The target is a flavodoxin-like fold domain-containing protein from Bacteroidota.

Target sequence: MKTLIVLAHPNYGASVSNKALLEAFKEGEVIVHDLGAAFKDGKFDVAAEQKLLEAHDRVIFQYPTYWFNVPTLLKQYLDEVFAHGWAYGGGGEALKGKEFAVVTTVGQPVTNYCKEILGFTIEEIVLPMKATISYVKGKFIGLVCLGRDKTLQAFIPDELSRAKEAYRRLAL

Starting nanobody, numbered sequentially along the chain: QVQLQESGGGLVQPGGSLRLSCAASGSVSSIQGMGWYRQPPGKQREWVATIYSDGVIVYADSVKGRFAISRDNAKNTVYLQMNDLKPEDTAVYYCNAIMSFSESWGQGTQVTVSS

This is the structural model for those sequences.
């Protein structure tokens, strides 16, 4: 099993939550593909990105939730790399049967993402990603979400350790 | 920091072969992939091949079947065996090392394919 983590954080160096999630892994257990580093001169090298995706059995998108959606960096990656004739359309089936997962972070407790508090769930927020994976005929295998205490901006006891354990199960 | 030293470039006739080497030093345990790019005269640098620490190897379509990338982990050295060389393979070849959040580049080595 070869797992690629596609990390889409526009300011990873300042991210507490996304750094903490990657601490679930020892050096060499996964390949972390930083889209911030891969994005050069306003675009991605589509051929190189497509070959990298083709070569891995499992692809995990890791990103902070920005305005209940993906960051612009991940959106542009999908727009450029999931191309017509490769990922879909014109006989494009390069991602068919490939396993995909989502690992995302939010700025408040995950338990707030329910009908009674925010009015929607984490599952509902990630539906566009699940739809994308389904459309390219991939297999969505799971979702991990890590939140924080809204007031203290600190991890909630056990939420980090559970997220890291779930992340290991998705990736390994 | 990772430092890279390329070698093996030169002049070769069409149809010939060359083997490029790239030795890594410094913080080598942080390397998750190594590979090659090339810059043809008057053109932008283009990706050639990469070998990842998980054993994944990927090639650009223009070199697949003619070039072979390999790694000697004991020497922290990556090789590019270039066979059936063509004039369009003429370029400065750069070694690259990929860490999770950074990359390092070598100085480049000239490969010239000319009759």

All structures and binding outcomes here are computed predictions, with no experimental measurements behind them.

## Variant 1: S29R and E103D

In the binder, S29 of CDR1 grazes target E27, and E103 of CDR3 forms a salt bridge with target K40. Mutating both leaves predicted binding about the same, so the starting design remains the template. R29 still only brushes E27, while D103 keeps the bridge, suggesting that either acid can serve here.

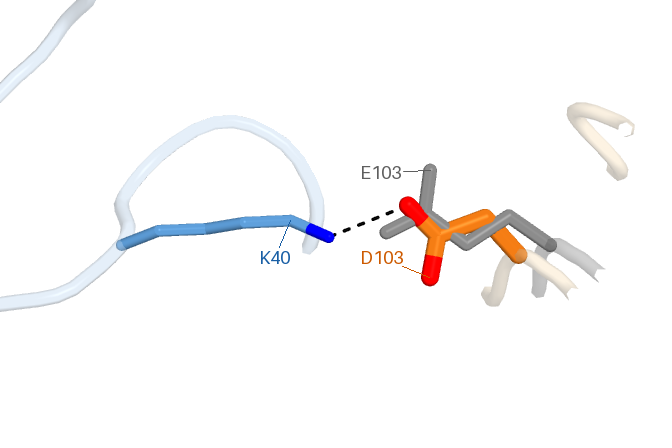
E103D beside target K40, with the old side chain gray, the new one orange and target residues blue. These views use one predicted model apiece and draw its polar contacts as dashes; only those that persist from model to model count as bonds in the text.

## Variant 2: D54L

D54 in CDR2 packs against target I31 and hydrogen-bonds to target H56 and, through a backbone interaction, K2. The leucine variant is expected to be a weaker binder. Its pose is uncertain, but leucine's side chain cannot hydrogen-bond to H56, a plausible cost.

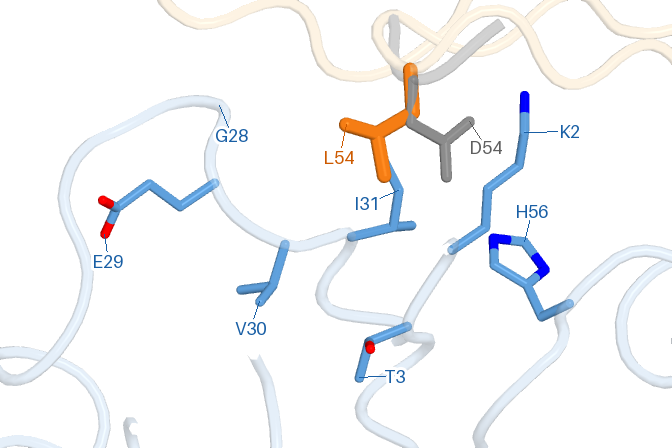
D54L laid onto the template's pose, near target K2, I31 and H56.

## Variant 3: D54N

The same aspartate, lying against target K2, I31 and H56, now becomes an amide. This is predicted to strengthen binding, and the variant becomes the template. N54 makes the same contacts, so they do not explain the gain. A neutral group may simply be cheaper to bury than a charged one.

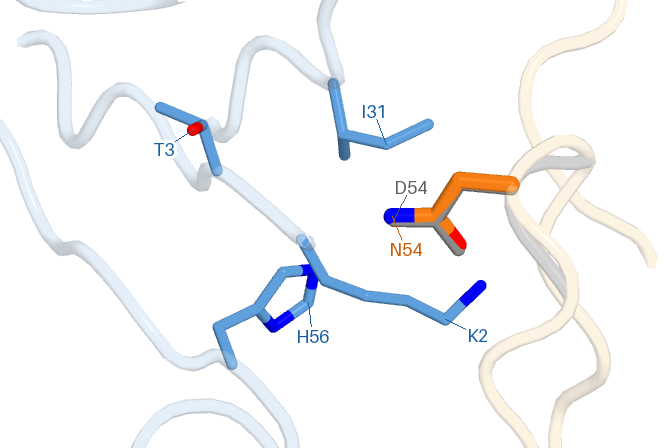
D54N with target K2, T3, I31 and H56.

## Variant 4: S100R

S100 in CDR3 makes only glancing contact with target V32 and D34. With arginine here, the nanobody is predicted to bind much more tightly, and S100R joins the template. R100 packs against V32, which binder F101 no longer does. Its long side chain probably covers this strand better than serine can, though that alone hardly explains so large a gain.

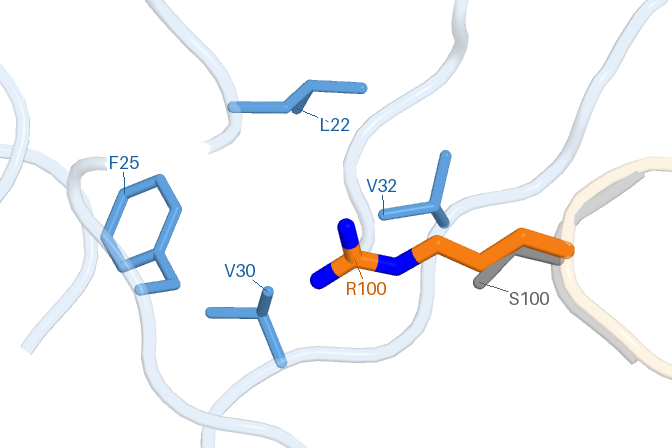
S100R with target L22, F25, V30 and V32.

## Variant 5: Q32L

Binder Q32, in CDR1, rests on target I31 and V32 and hydrogen-bonds to the backbone of V32. Leucine is predicted to weaken binding greatly. The variant cannot be placed reliably, but losing the amide that engages the target's strand is a likely cause.

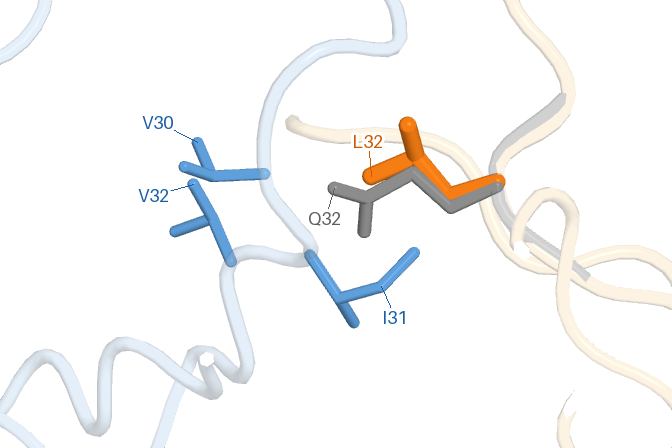
Q32L superimposed on the template's pose, near target V30, I31 and V32.

## Variant 6: S30G

S30 in CDR1 lies just within reach of target E27. Removing its side chain makes little difference to predicted binding, and the template keeps serine. G30 forms a backbone hydrogen bond with E27, but this loop contact seems to count for little.

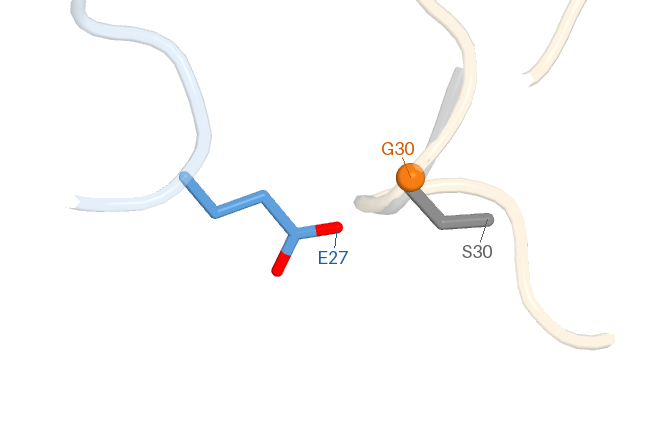
S30G beside target E27.

## Variant 7: N54H

Binder N54 packs on target I31 and hydrogen-bonds with K2 and H56. The histidine variant is expected to be a far weaker binder. H54 retains these interactions and adds packing against K2 and H56, so the contacts do not account for the loss. The ring may be too bulky for the site.

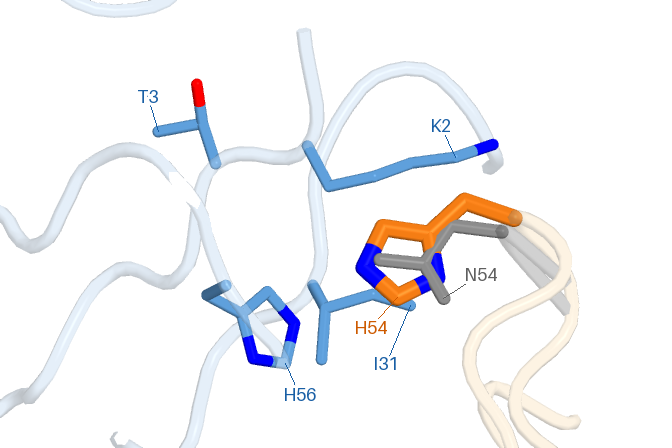
N54H with target K2, T3, I31 and H56.

## Variant 8: V58D

V58 in CDR2 leans on K51 of a target helix. Aspartate here is predicted to weaken binding sharply. D58 packs against K51 without forming a salt bridge, and binder N54 loses its backbone hydrogen bond with target K2. The position probably suits a nonpolar partner for the lysine's hydrocarbon stem.

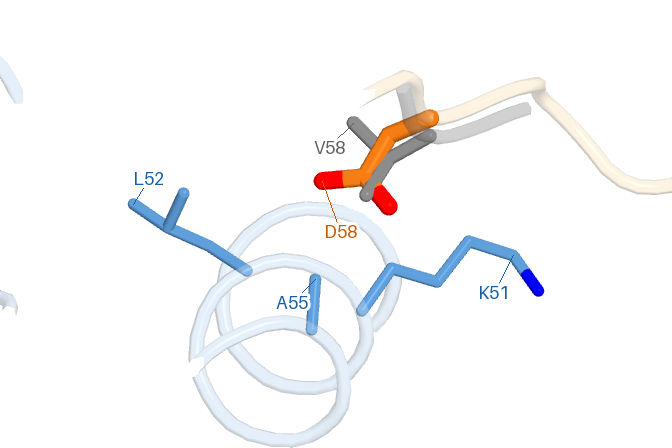
V58D with target K51, L52 and A55.

## Variant 9: V58L and F101L

Binder V58 touches target K51, while F101 in CDR3 packs against target L7, Y12 and D34. The double mutant is expected to be a stronger binder and becomes the template.

L58 reaches target L52 as well as K51, whereas L101 only skims L7 and D34. Binder R100 gains hydrogen bonds to the backbone of target L22 and F25, and N54 loses its bond with target K2. Better helix packing or a resettled CDR3 could be responsible, and neither mutation can be credited alone.

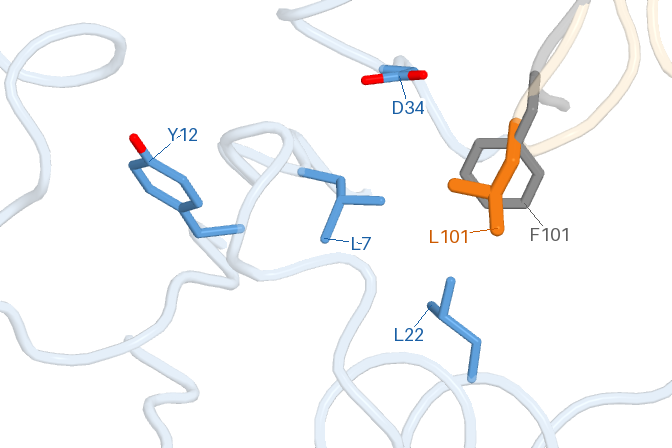
F101L with target L7, Y12, L22 and D34.

## Variant 10: Q32V

Binder Q32, which packs on target I31 and V32 and bonds to the latter's backbone, is shortened to valine. The variant is predicted to bind far more weakly. The valine touches target G28 and I31, and binder L101 settles against target D34, but the backbone bond is gone. As with leucine, nonpolar packing seems a poor substitute for the amide.

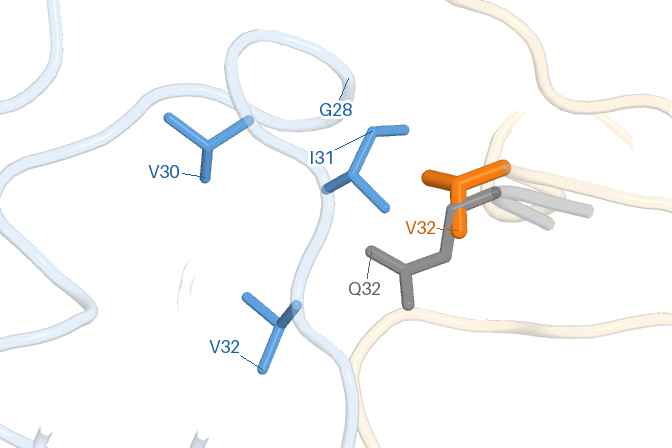
Q32V with target G28, V30, I31 and V32.

## Variant 11: S53W

S53 in CDR2 brushes target I31. Tryptophan leaves predicted binding essentially unchanged and is not adopted. W53 finds no lasting contact with the target, so its ring probably faces solvent.

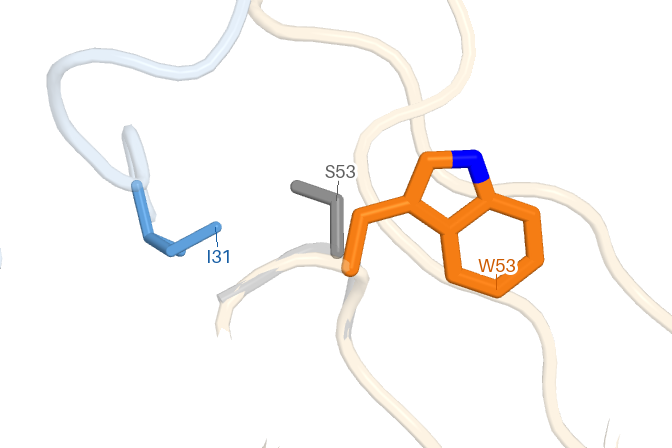
S53W near target I31.

## Variant 12: R100T

Binder R100 packs on target V32 and hydrogen-bonds to the backbone of L22 and F25. Threonine is predicted to weaken binding. T100 keeps the V32 contact but loses the hydrogen bonds, presumably because it is too short to reach.

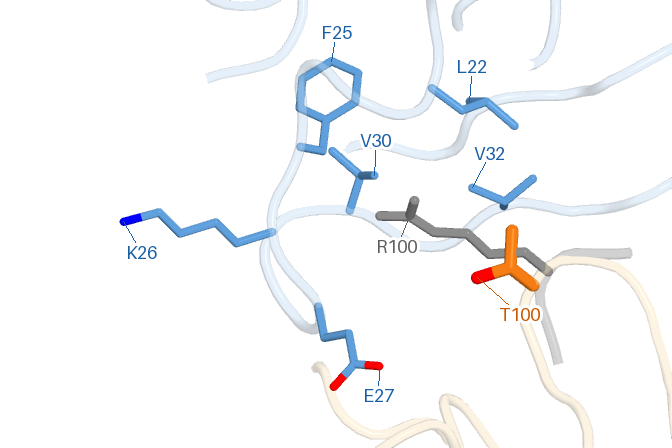
R100T with target L22, F25, V30 and V32.

## Variant 13: Y52V and L101H

Y52 in CDR2 packs against target I31 and L52, and binder L101 lightly touches target L7 and D34. Together, these mutations are expected to give a much weaker binder.

The valine keeps only the I31 contact. H101 packs on target Y12 and hydrogen-bonds to D34, but binder R100 loses its bonds to target L22 and F25. Either the lost packing or the disturbed arginine could outweigh the new contacts.

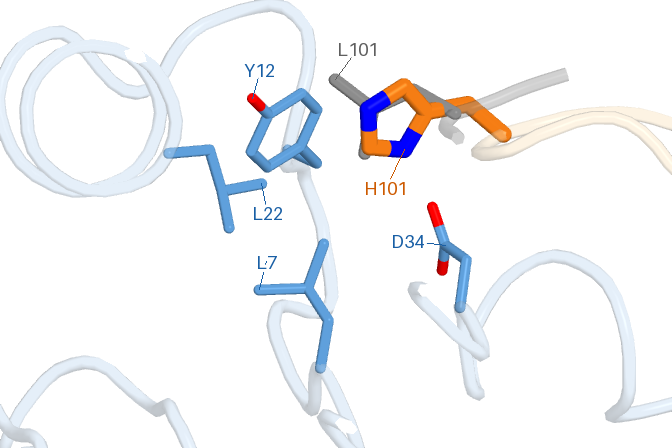
L101H with target L7, Y12, L22 and D34.

## Variant 14: G55Y and L58T

In CDR2, G55 grazes target K2, and L58 packs against target K51 and L52. This pair is predicted to weaken binding greatly. No reliable pose emerges. Tyrosine might strain a turn that favors glycine, or threonine might cover the helix poorly, but the effects cannot be separated.

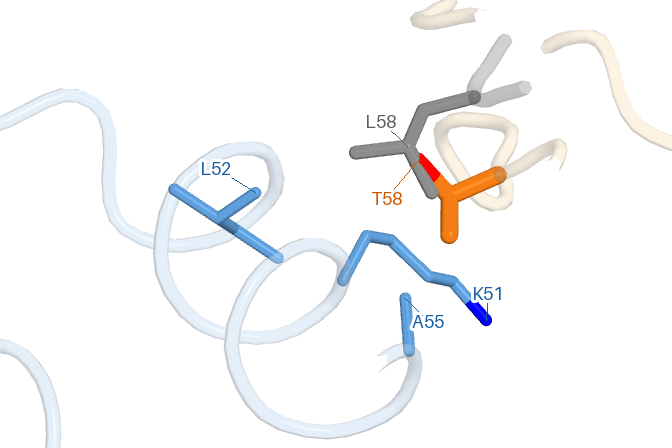
L58T with target K51, L52 and A55.

## Variant 15: S53Y and N54M

Binder S53 skims target I31, while N54 packs on it and hydrogen-bonds to target H56. The variant is predicted to bind much more weakly.

Y53 makes no persistent contact, and M54 lies along target G28 to I31 without the H56 bond. Binder Q44 and W47 gain contacts with target K43, D45 and A47, while binder Q32 and V56 lose their packing on target V32 and A55, respectively. The nanobody appears to shift. Earlier results with bulky residues at these positions make methionine the likelier cause, though it is not tested alone.

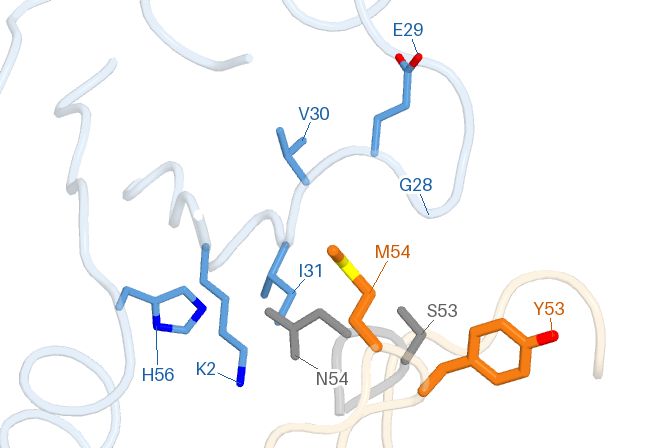
N54M and S53Y with target K2, G28 to I31, and H56.

## Variant 16: N54D and R100S

Binder N54 contacts target I31 and H56, and R100 engages target L22, F25 and V32. Returning both to their starting residues is expected to give a far weaker binder. D54 keeps its contacts, while S100 packs on V32 without the backbone hydrogen bonds. This agrees with the separate predicted gains from D54N and S100R.

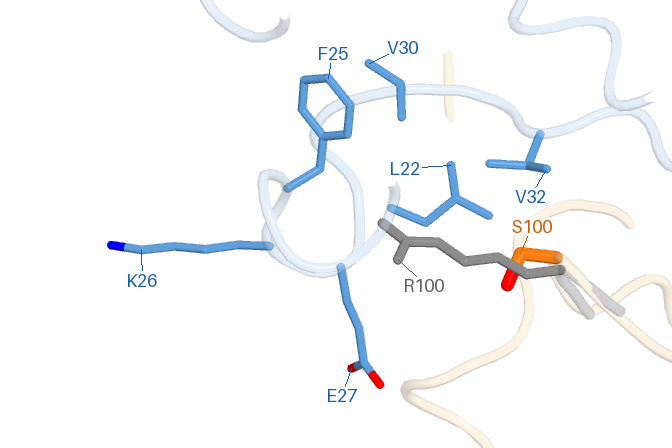
R100S with target L22, F25, V30 and V32.

## Variant 17: S53P

Binder S53, at the fringe of target I31, becomes proline. The mutation is predicted to weaken binding severely. P53 packs against I31, but binder Q32 loses its own contact there. Since tryptophan is tolerated, proline's constraint on the CDR2 backbone is a likelier cause than size.

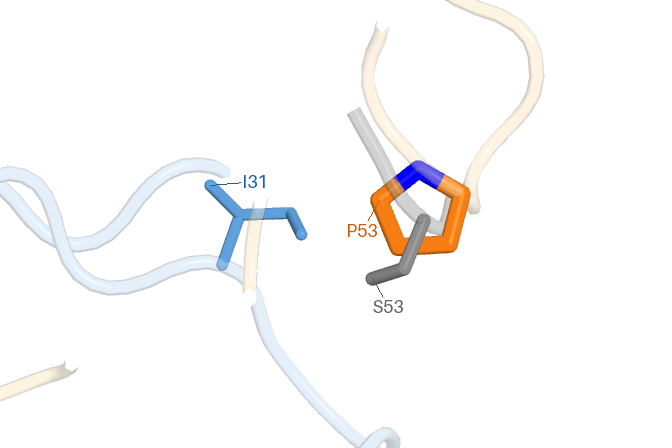
S53P beside target I31.

## What this target wants from a binder

The best design is variant 9, carrying D54N, V58L, S100R and F101L. It has a confidently modelled interface and is predicted to bind much more tightly than the starting nanobody.

Final sequence: QVQLQESGGGLVQPGGSLRLSCAASGSVSSIQGMGWYRQPPGKQREWVATIYSNGVILYADSVKGRFAISRDNAKNTVYLQMNDLKPEDTAVYYCNAIMRLSESWGQGTQVTVSS

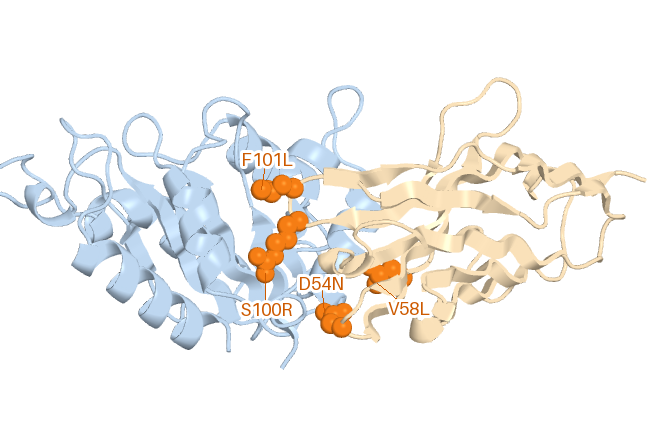
The final complex, with the target pale blue, the binder pale orange and the mutated side chains as orange spheres.

The predictions favor polar groups that reach the target's backbone: glutamine at binder position 32 for target V32, and arginine at 100 for target L22 and F25. At binder position 54, they favor a small, neutral amide beside target I31 and H56.

Binder W47, Y52, V56 and L58 pack along the target helix spanning A48 to A55, with Y52 also covering target I31. Nonpolar or aromatic side chains appear to suit this surface, although W47 and V56 are never varied. Binder D61 and E103 supply acids for target K51 and K40. Leucine at 101 is supported only in combination with L58.

The models disfavor nonpolar replacements at binder position 32, bulk or negative charge at 54, aspartate at 58, short side chains at 100 and proline at 53. Mutations at the fringe, such as S30G and S53W, bring no predicted benefit.